# A minibinder against 2-dehydropantoate 2-reductase

The target is 2-dehydropantoate 2-reductase from Actinomycetes.

Target sequence: MTPQYTIVGAGAIGGTLAVHLQLGGADVHLVDADEEHVAAVRERGFRIETPDGPVSARPAISTPDDAPERLGAVLLAVKAQATDTAAAWIAPRLAVDGWVVSMQNGLNESTIAEHVGADRTVAAFVDLFADVVGPGVVRDGGIGDIALGEFAGGSSPRVEALARDLHHWGTPIVSDNVPGFLWSKLGFGAMLVATALADEDMGDLIDRHRTGMHALVREVLTVATAEGITLERFDAFTPEAYLTPGTAAPDTATTRDSSAPDTATDGLVTWLGAQTKKRSGIWRDIAVRGRRTEVPTQYQPVLDAAERHGIPTPLLSWLVDRITALETHAIAMDEAHLAELDRLAAA

Starting binder: MKEFETLEEALEFVKEYLYENFEDEEEAEKRFEELKEEAEKLKEEDDEDEIAYVVTYYSDDYETLVLYYKDVMFIVYISDGDDENGFAKFD

Here is the predicted structure of the unmutated complex.
Amino acid sequence: MTPQYTIVGAGAIGGTLAVHLQLGGADVHLVDADEEHVAAVRERGFRIETPDGPVSARPAISTPDDAPERLGAVLLAVKAQATDTAAAWIAPRLAVDGWVVSMQNGLNESTIAEHVGADRTVAAFVDLFADVVGPGVVRDGGIGDIALGEFAGGSSPRVEALARDLHHWGTPIVSDNVPGFLWSKLGFGAMLVATALADEDMGDLIDRHRTGMHALVREVLTVATAEGITLERFDAFTPEAYLTPGTAAPDTATTRDSSAPDTATDGLVTWLGAQTKKRSGIWRDIAVRGRRTEVPTQYQPVLDAAERHGIPTPLLSWLVDRITALETHAIAMDEAHLAELDRLAAA
Amino acid sequence: MKEFETLEEALEFVKEYLYENFEDEEEAEKRFEELKEEAEKLKEEDDEDEIAYVVTYYSDDYETLVLYYKDVMFIVYISDGDDENGFAKFD
């Protein structure tokens, strides 16, 4: 029996998708390598604590060794660094009319397409605020935008069907420009990554270090433009504002001017200050969990694209190097790192 | 996952774990008493004890202790000082 949807990776994103798809009437099978997690879901179901109360379902779940032999529609929700291994596992099991959608952060579609072919690859942008808080349990902080589309662009019956099956949860749109959301999130994400260099709140660090932050975002988004991407807005982030360098200061003003990047950052800082979480997941990986981040893997495609286009990304390269040094405890968190970012940006 | 023959044994482990892992002993006591009160109500309802299971877990944003008893799951959030503290129950 081939499930309608197979979800590979039963973490915060994959588990949440499985519950909502199944409650909407879809036939769902989860696959996860964590035997304790699999056993918990088999015994007690998958549970989500949402702002509107608890939600649960009992999706079928297995390890990769026990998974269905044939896969139809695959929703890939593993961490970025596991994408190549998961795609290699999916490819020989994928039905003739099967396909894979990346529900992951970052740019994973090219890696998936190398294994299953571009014509069987679908793109998604999922802005989900959720965390695994126990075996088979997710705490849902809410969902933002969802956008779905073909890897090659445009819509299709399979994209429309997935959007319909998800509509009761997130009201997804079918977009001919999913890369625009993904690249915009990488641009915004670079600022959040930089805030992890210091042990302070994200909004405060962004506000104090605008010179470095704006130049960093511009590096990422310049690469997106060279890739032919039209950037999309999401949350409080206005990506197009960062492609314009700061304007000349007003003749009589003594404070930060109203340039496009400064205006956009004013709104972003206000929005970040209103969020319950003041620190990034990157900061938490390092400072609380003592573990490696997704940052090197997540930004490698940006660095690769930059090289192909002959675009220098000294700030992004520096940032990835600094995060790696934090992960290994070669350096400590210190706002001086952000002052260095400012100096590099001004040079 | 640790198994305990009785709720009392599980609660002894839970108490010790929460006191070691909360920085604030008053918060540890509050969360323990809340969990204990709710779990003991289940024991009272059926007059029988059952195997209890305890799992400790780390996520991206949370440190938690989970008690499974009589098909009810209790979660204590041992957060890192973020805005999330508390106790949740799933029947």
């Amino acid at each position: 029996m081939t499930p309608q949807y197979t979800i590979v990776g039963a973490g915060a994103i994959g588990g949440t998708l499985a519950v909502h798809l199944q409650l909407g009437g879809a036939d769902v099978h989860l696959v996860d390598a964590d035997e304790e997690h699999v056993a918990a879901v088999r015994e007690r179901g998958f549970r989500i604590e949402t702002p509107d109360g608890p939600v649960s379902a009992r999706p079928a779940i297995s390890t990769p060794d026990d998974a269905p032999e044939r896969l139809g529609a695959v929703l890939l929700a593993v961490k970025a660094q596991a994408t190549d291994t998961a795609a290699a596992w999916i490819a020989p099991r994928l039905a003739v009319d099967g396909w894979v959608v990346s529900m992951q952060n970052g740019l994973n579609e090219s890696t998936i397409a190398e294994h299953v072919g571009a014509d069987r690859t679908v793109a998604a942008f999922v802005d989900l605020f959720a965390d695994v808080v126990g075996p088979g349990v997710v705490r849902d902080g809410g969902i933002g935008d969802i956008a779905l589309g073909e890897f090659a662009g445009g819509s299709s019956p399979r994209v429309e069907a997935l959007a319909r099956d998800l509509h009761h949860w997130g009201t997804p749109i079918v977009s001919d420009n999913v890369p625009g959301f993904l690249w915009s999130k990488l641009g915004f994400g670079a600022m959040l990554v930089a805030t992890a260099l210091a042990d302070e709140d994200m909004g405060d660090l962004i506000d104090r270090h605008r010179t470095g932050m704006h130049a960093l975002v511009r590096e990422v988004l310049t690469v997106a433009t060279a890739e032919g991407i039209t950037l999309e807005r999401f949350d409080a982030f206005t990506p197009e504002a960062y492609l314009t360098p700061g304007t000349a200061a007003p003749d009589t003003a003594t404070t930060r001017d109203s340039s496009a990047p400064d205006t956009a950052t004013d709104g972003l800082v206000t929005w970040l200050g209103a969020q319950t979480k003041k620190r990034s997941g990157i900061w938490r990986d390092i400072a609380v969990r003592g573990r490696r981040t997704e940052v090197p893997t997540q930004y490698q495609p940006v660095l690769d694209a930059a090289e192909r286009h002959g675009i220098p990304t000294p700030l992004l390269s520096w940032l990835v190097d600094r995060i790696t040094a934090l992960e290994t405890h070669a350096i400590a968190m210190d706002e001086a790192h952000l002052a260095e970012l400012d100096r590099l940006a001004a040079a | 996952m640790k198994e305990f023959e009785t709720l009392e044994e599980a609660l002894e482990f839970v108490k010790e774990y929460l006191y070691e892992n909360f920085e604030d002993e008053e918060e540890a006591e509050k969360r323990f008493e809340e969990l204990k009160e709710e779990a003991e109500k289940l024991k009272e309802e059926d007059d029988e004890d059952e195997i209890a299971y305890v799992v400790t877990y780390y996520s991206d944003d949370y440190e938690t202790l989970v008690l499974y008893y009589k098909d009810v799951m209790f979660i204590v959030y041992i957060s890192d000082g973020d805005d999330e503290n508390g106790f949740a129950k799933f029947d």

All structures and binding effects here are model predictions, not experimental findings.

## The binder's loops and fifth strand

The first step puts glutamate in place of the binder's Tyr62, which lies against the target's Asp131, Val133 and Arg139 and hydrogen-bonds through its backbone to Arg289. Computed binding goes down, and the model cannot place the variant reliably. Losing the ring probably costs packing, and the new charge may repel Asp131.

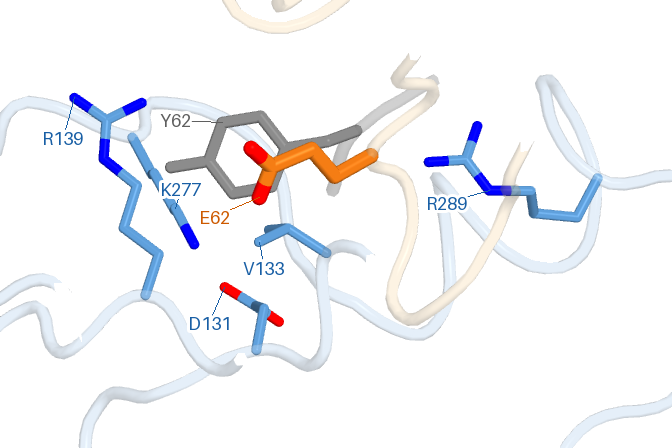
Glutamate in place of Tyr62, overlaid on the parent's pose near Asp131, Val133 and Arg139, with the old side chain gray, the new one orange and target residues blue. Dashes in these pictures mark polar contacts in a single prediction; the description keeps to bonds found in a majority of the models.

Next comes tryptophan in place of Phe90, a fifth-strand residue resting on the target's Arg47, Ile48, Glu49 and Pro54. Predicted affinity falls, with no dependable binding pose. The larger ring may not fit this patch.

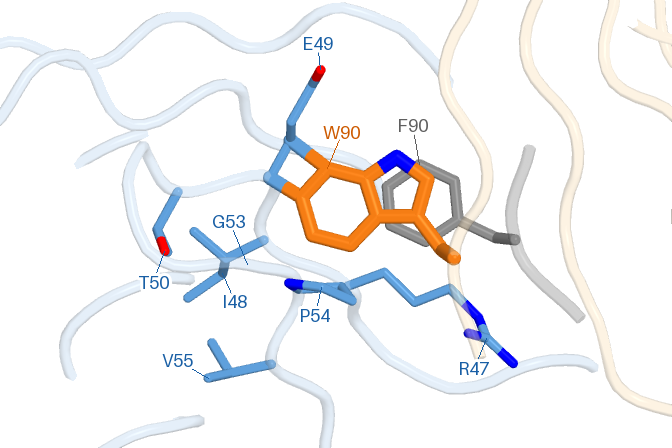
Tryptophan in place of Phe90, beside the target's Arg47, Ile48, Glu49 and Pro54.

Isoleucine in place of Glu84 alters a loop residue that only grazes the target's Arg139 and Thr276. The edit is computed to be unfavorable, and the docking becomes uncertain. Such light contact explains little, though an acid may suit the arginine's neighborhood better.

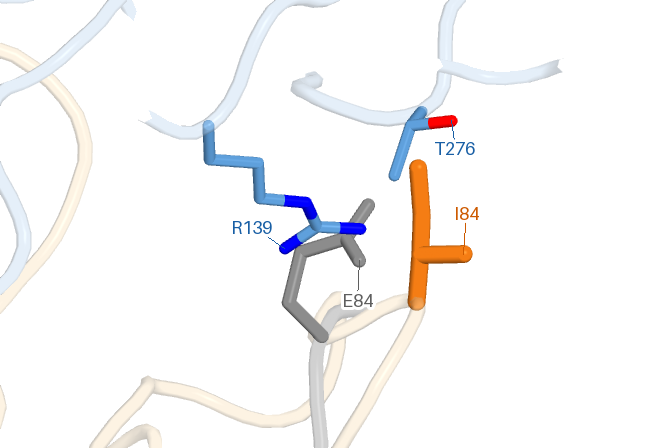
Isoleucine in place of Glu84, with the target's Arg139 and Thr276.

## The charged patches and the sheet

One step combines glutamate in place of Tyr53, a second-strand residue without lasting target contact, and glutamate in place of Asp61, which forms salt bridges with the target's Lys277 and Arg284 but sits against the like-charged Asp131. Computed binding goes up, and this variant becomes the parent, the design on which further edits are made.

Glu53 now pairs with the target's Arg44. Glu61 keeps the salt bridges, gains a backbone hydrogen bond to Asp131 and no longer crowds its charge. Either edit could account for the gain.

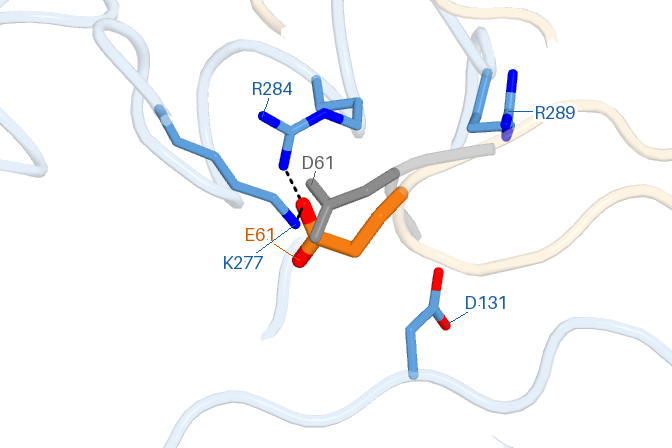
Glutamate in place of Asp61, among the target's Asp131, Lys277 and Arg284.

Lysine in place of Tyr77 arrives together with glycine in place of Ala88. The tyrosine, on the fourth strand, hydrogen-bonds to the target's Glu49 and covers Val133 and Arg139, while the alanine touches Glu49. The predicted effect is strongly negative, and no convincing pose remains. Lysine may be repelled by Arg139 and glycine may loosen the fifth strand, but their effects cannot be separated.

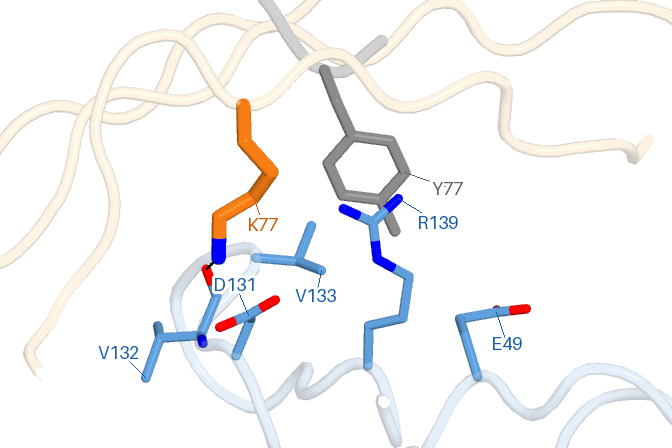
Lysine in place of Tyr77, facing the target's Glu49, Val133 and Arg139.

Alanine in place of Lys89 trims a fifth-strand residue that just brushes the target's Pro54. Predicted affinity falls and the placement turns unreliable, a result this marginal contact does not explain.

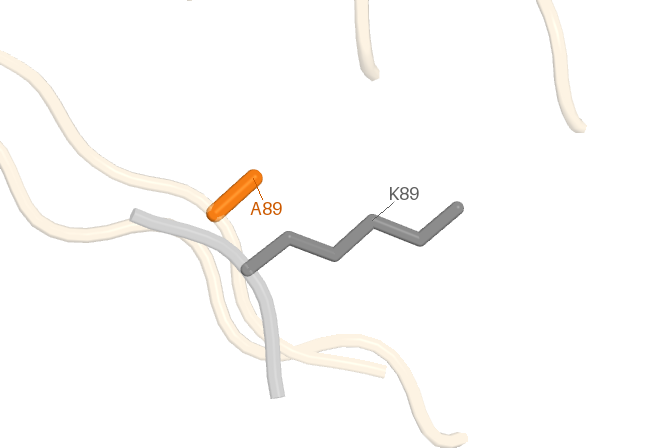
Alanine in place of Lys89, with no target residue near enough to draw.

Tyrosine in place of Asp82 changes a loop residue that forms a salt bridge with the target's Arg284. Computed binding goes down sharply, leaving no trustworthy pose. A bulky neutral ring presumably cannot replace the charge pairing.

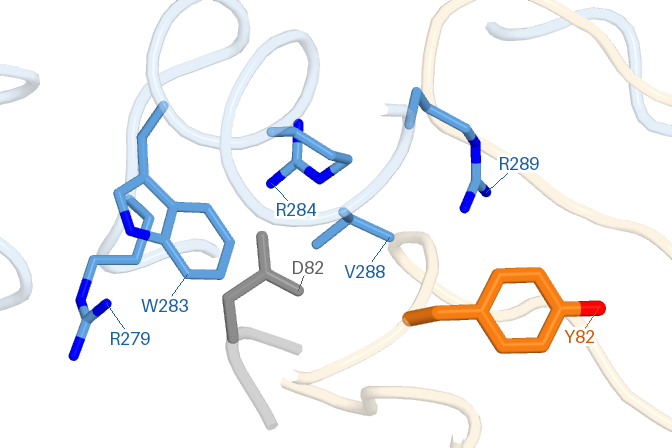
Tyrosine in place of Asp82, overlaid on the parent's pose near the target's Trp283, Arg284 and Arg289.

The next step pairs aspartate in place of Glu53 with serine in place of Tyr68. Both old residues meet the target's Arg44, the glutamate by charge and the third-strand tyrosine by packing. The pair is computed to be unfavorable, with no settled pose. Either shorter side chain might fail to reach the arginine.

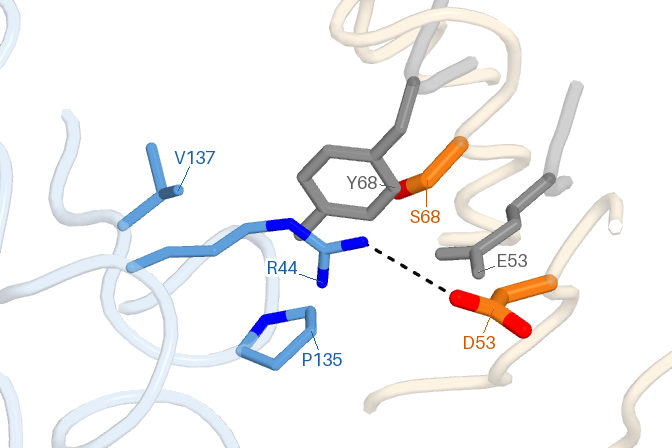
Aspartate in place of Glu53 and serine in place of Tyr68, with the target's Arg44, Pro135 and Val137.

## Across the target's Arg47 and Glu49

Histidine in place of Ala88 enlarges a side chain that touches the target's Glu49. Predicted affinity is essentially unchanged, and the parent stays. Histidine adds a hydrogen bond to Glu49, but the binder's Met73 leaves the target's Arg47 and its Phe90 leaves Ile48, perhaps cancelling the benefit.

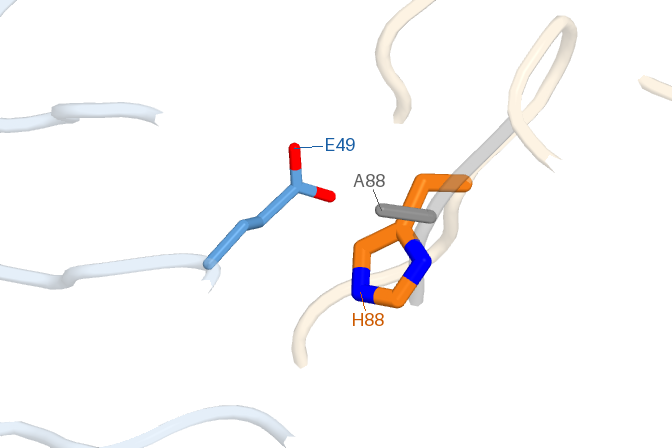
Histidine in place of Ala88, next to the target's Glu49.

Leucine in place of Met73 changes a fourth-strand residue lying on the target's Arg47 and Val137. The predicted effect is positive, and the edit is carried forward.

Leucine touches the same partners and, being less flexible, may fit them at lower cost. Distant contacts also shift, which clouds the explanation. The binder's Asn85 gains a backbone hydrogen bond to the target's Arg139, and its Tyr62 trades Val133 for Lys277, which loses its contacts with the binder's Glu61 and Asp83.

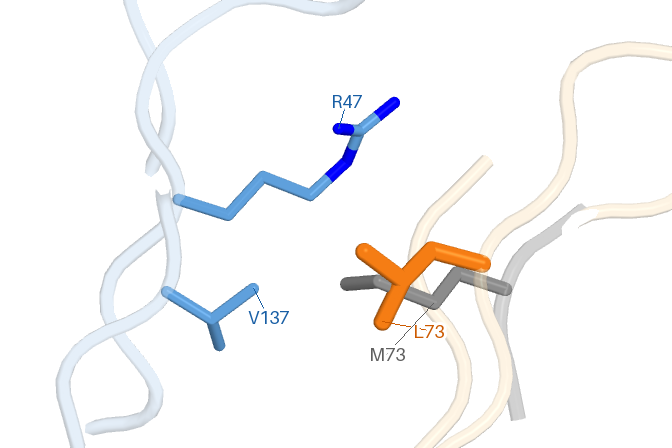
Leucine in place of Met73, against the target's Arg47 and Val137.

Then comes leucine in place of Phe90, whose ring now spans the target's Arg47, Ile48, Glu49, Pro54 and Val137. Computed binding goes up, giving a new parent.

Leu90 covers less, keeping Glu49 and Pro54, but its backbone hydrogen-bonds to Arg47. The binder's Asp71 also engages that arginine, through a salt bridge and a backbone hydrogen bond. A smaller side chain seems to let the chains approach more closely, consistent with the tryptophan result.

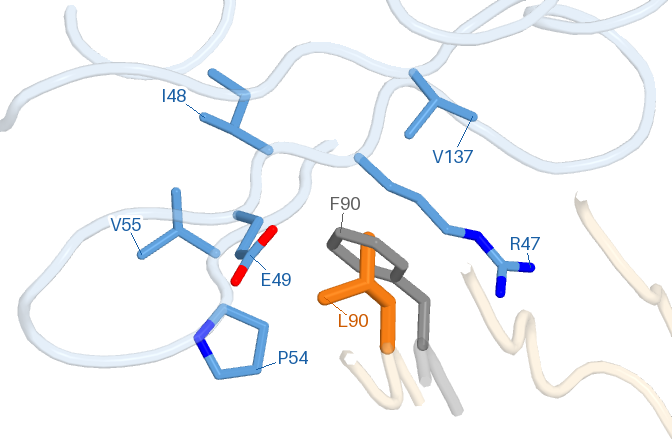
Leucine in place of Phe90, near the target's Arg47, Glu49 and Pro54.

Glutamine in place of Leu73 puts an amide where leucine meets the target's Arg47 and Val137. Predicted affinity falls steeply, and the model finds no secure pose. Since methionine and leucine both fare better, the position probably needs a nonpolar side chain.

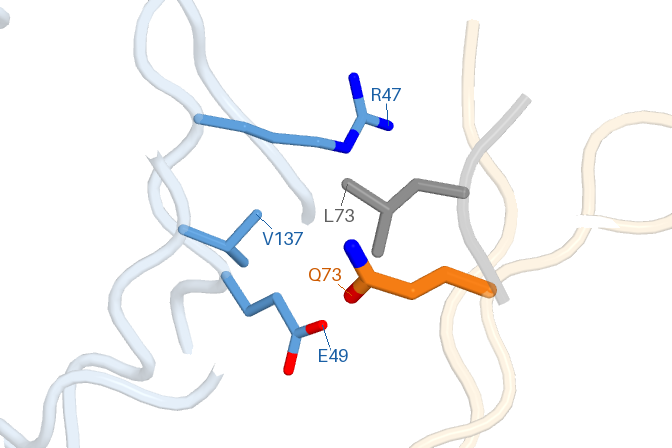
Glutamine in place of Leu73, with the target's Arg47, Glu49 and Val137.

## The loops and the fourth strand

Phenylalanine in place of Tyr62 removes the hydroxyl from a residue that, in this parent, hydrogen-bonds to the target's Arg139 and contacts Val133 and Lys277. The predicted effect is about neutral, so tyrosine stays.

Phenylalanine retains the packing against Arg139 and the backbone bond to Arg289, while the other contacts lapse, as does the salt bridge from the binder's Asp83 to Arg139. Taken with the glutamate result, this suggests that the ring matters more than its hydroxyl.

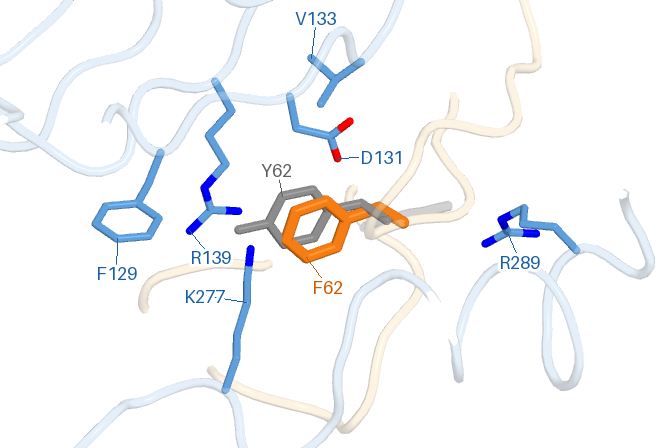
Phenylalanine in place of Tyr62, near the target's Val133, Arg139 and Arg289.

Asparagine in place of Ser79 alters a loop residue with no persistent target contact. The edit is computed to be favorable and joins the parent. Asparagine also stays clear of the target, and the binder's Asp83 loses its salt bridge to the target's Arg139, so the contacts do not explain the gain.

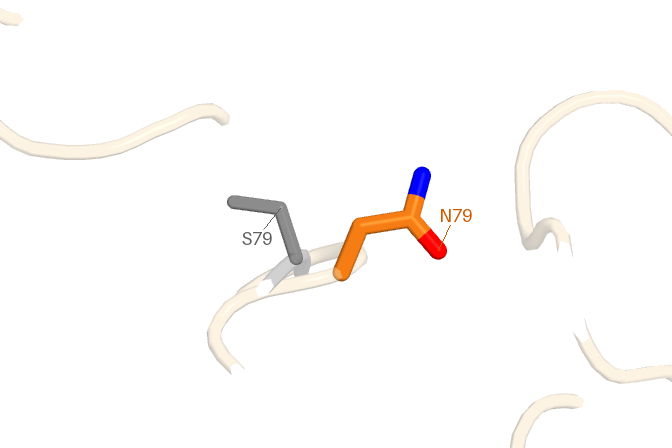
Asparagine in place of Ser79, with no target residue within drawing range.

Lysine in place of Val72 changes a fourth-strand residue at the fringe of the target's Arg47. Computed binding goes down a long way, and the pose becomes doubtful. Repulsion from the arginine is plausible, as is disruption of the binder's own sheet.

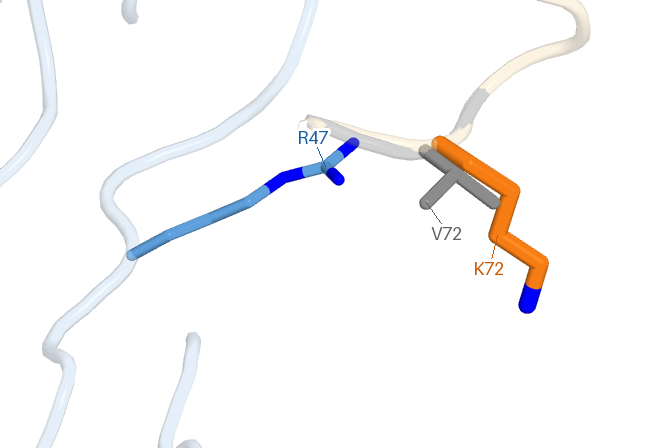
Lysine in place of Val72, overlaid on the parent's pose beside the target's Arg47.

Glutamine in place of Leu73 is now tried on the current parent, where the leucine rests on the target's Arg47. The predicted effect is strongly negative.

This time a pose survives, with glutamine still on Arg47, but the binder's Leu90 loses its backbone bond to that arginine. New hydrogen bonds from the binder's Asp60 and Tyr68, to the target's Arg284 and Pro135 respectively, apparently do not compensate. Again, nonpolar character seems to matter here.

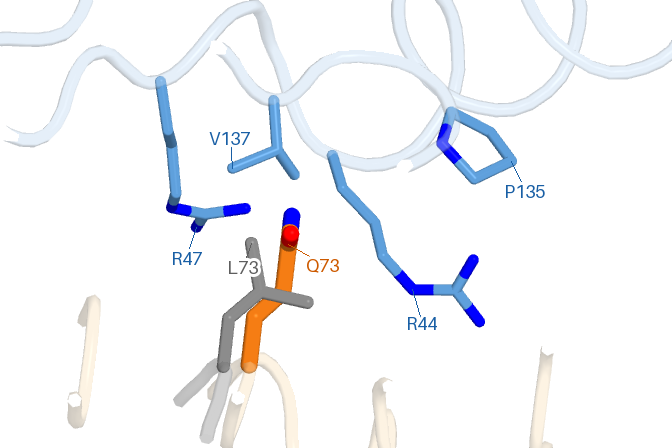
Glutamine in place of Leu73, with the target's Arg44, Arg47, Pro135 and Val137.

## The whole interface

The best design carries Glu53, Glu61, Leu73, Asn79 and Leu90. Its predicted binding is far stronger than that of the starting binder, and its interface is modelled with confidence.

Final binder: MKEFETLEEALEFVKEYLYENFEDEEEAEKRFEELKEEAEKLKEEDDEDEIAEVVTYYSDEYETLVLYYKDVLFIVYINDGDDENGFAKLD

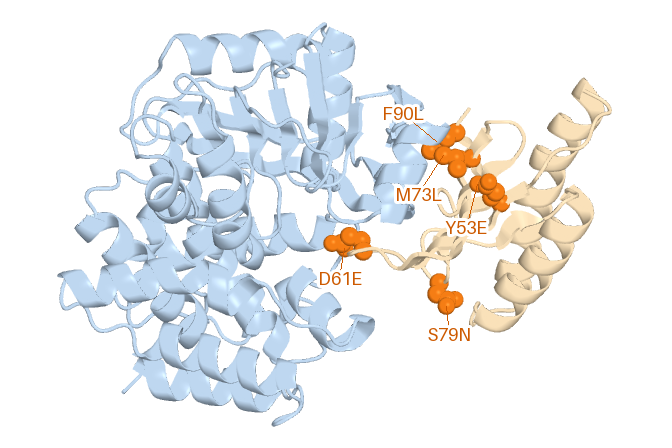
The final complex, with the target pale blue, the binder pale orange and side chains that differ from the start as orange spheres.

The predictions favor a nonpolar and aromatic center with an acidic rim. The binder's Val55 and Tyr57 cover the target's stretch from Val132 to Pro135, Thr64 hydrogen-bonds to the Val133 backbone, and Tyr77 links Glu49, Val133 and Arg139, though none of these is tested alone. Binder position 62 favors an aromatic ring against the target's Arg139, while positions 73 and 90 favor leucine beside Arg47.

Around this center, the binder's acids meet the target's basic residues: Glu53 with Arg44, Asp60 with Lys79 and Arg291, Glu61 with Arg284, Asp71 with Arg47, and Asp80 with Lys277. The predictions also favor keeping the binder's Asp82, Glu84 and Lys89. They argue against tryptophan at binder position 90, glutamine at 73, glutamate at 62 and lysine at 72. Less certainly, since these edits come in pairs, they caution against lysine at 77, glycine at 88 and shorter side chains facing the target's Arg44.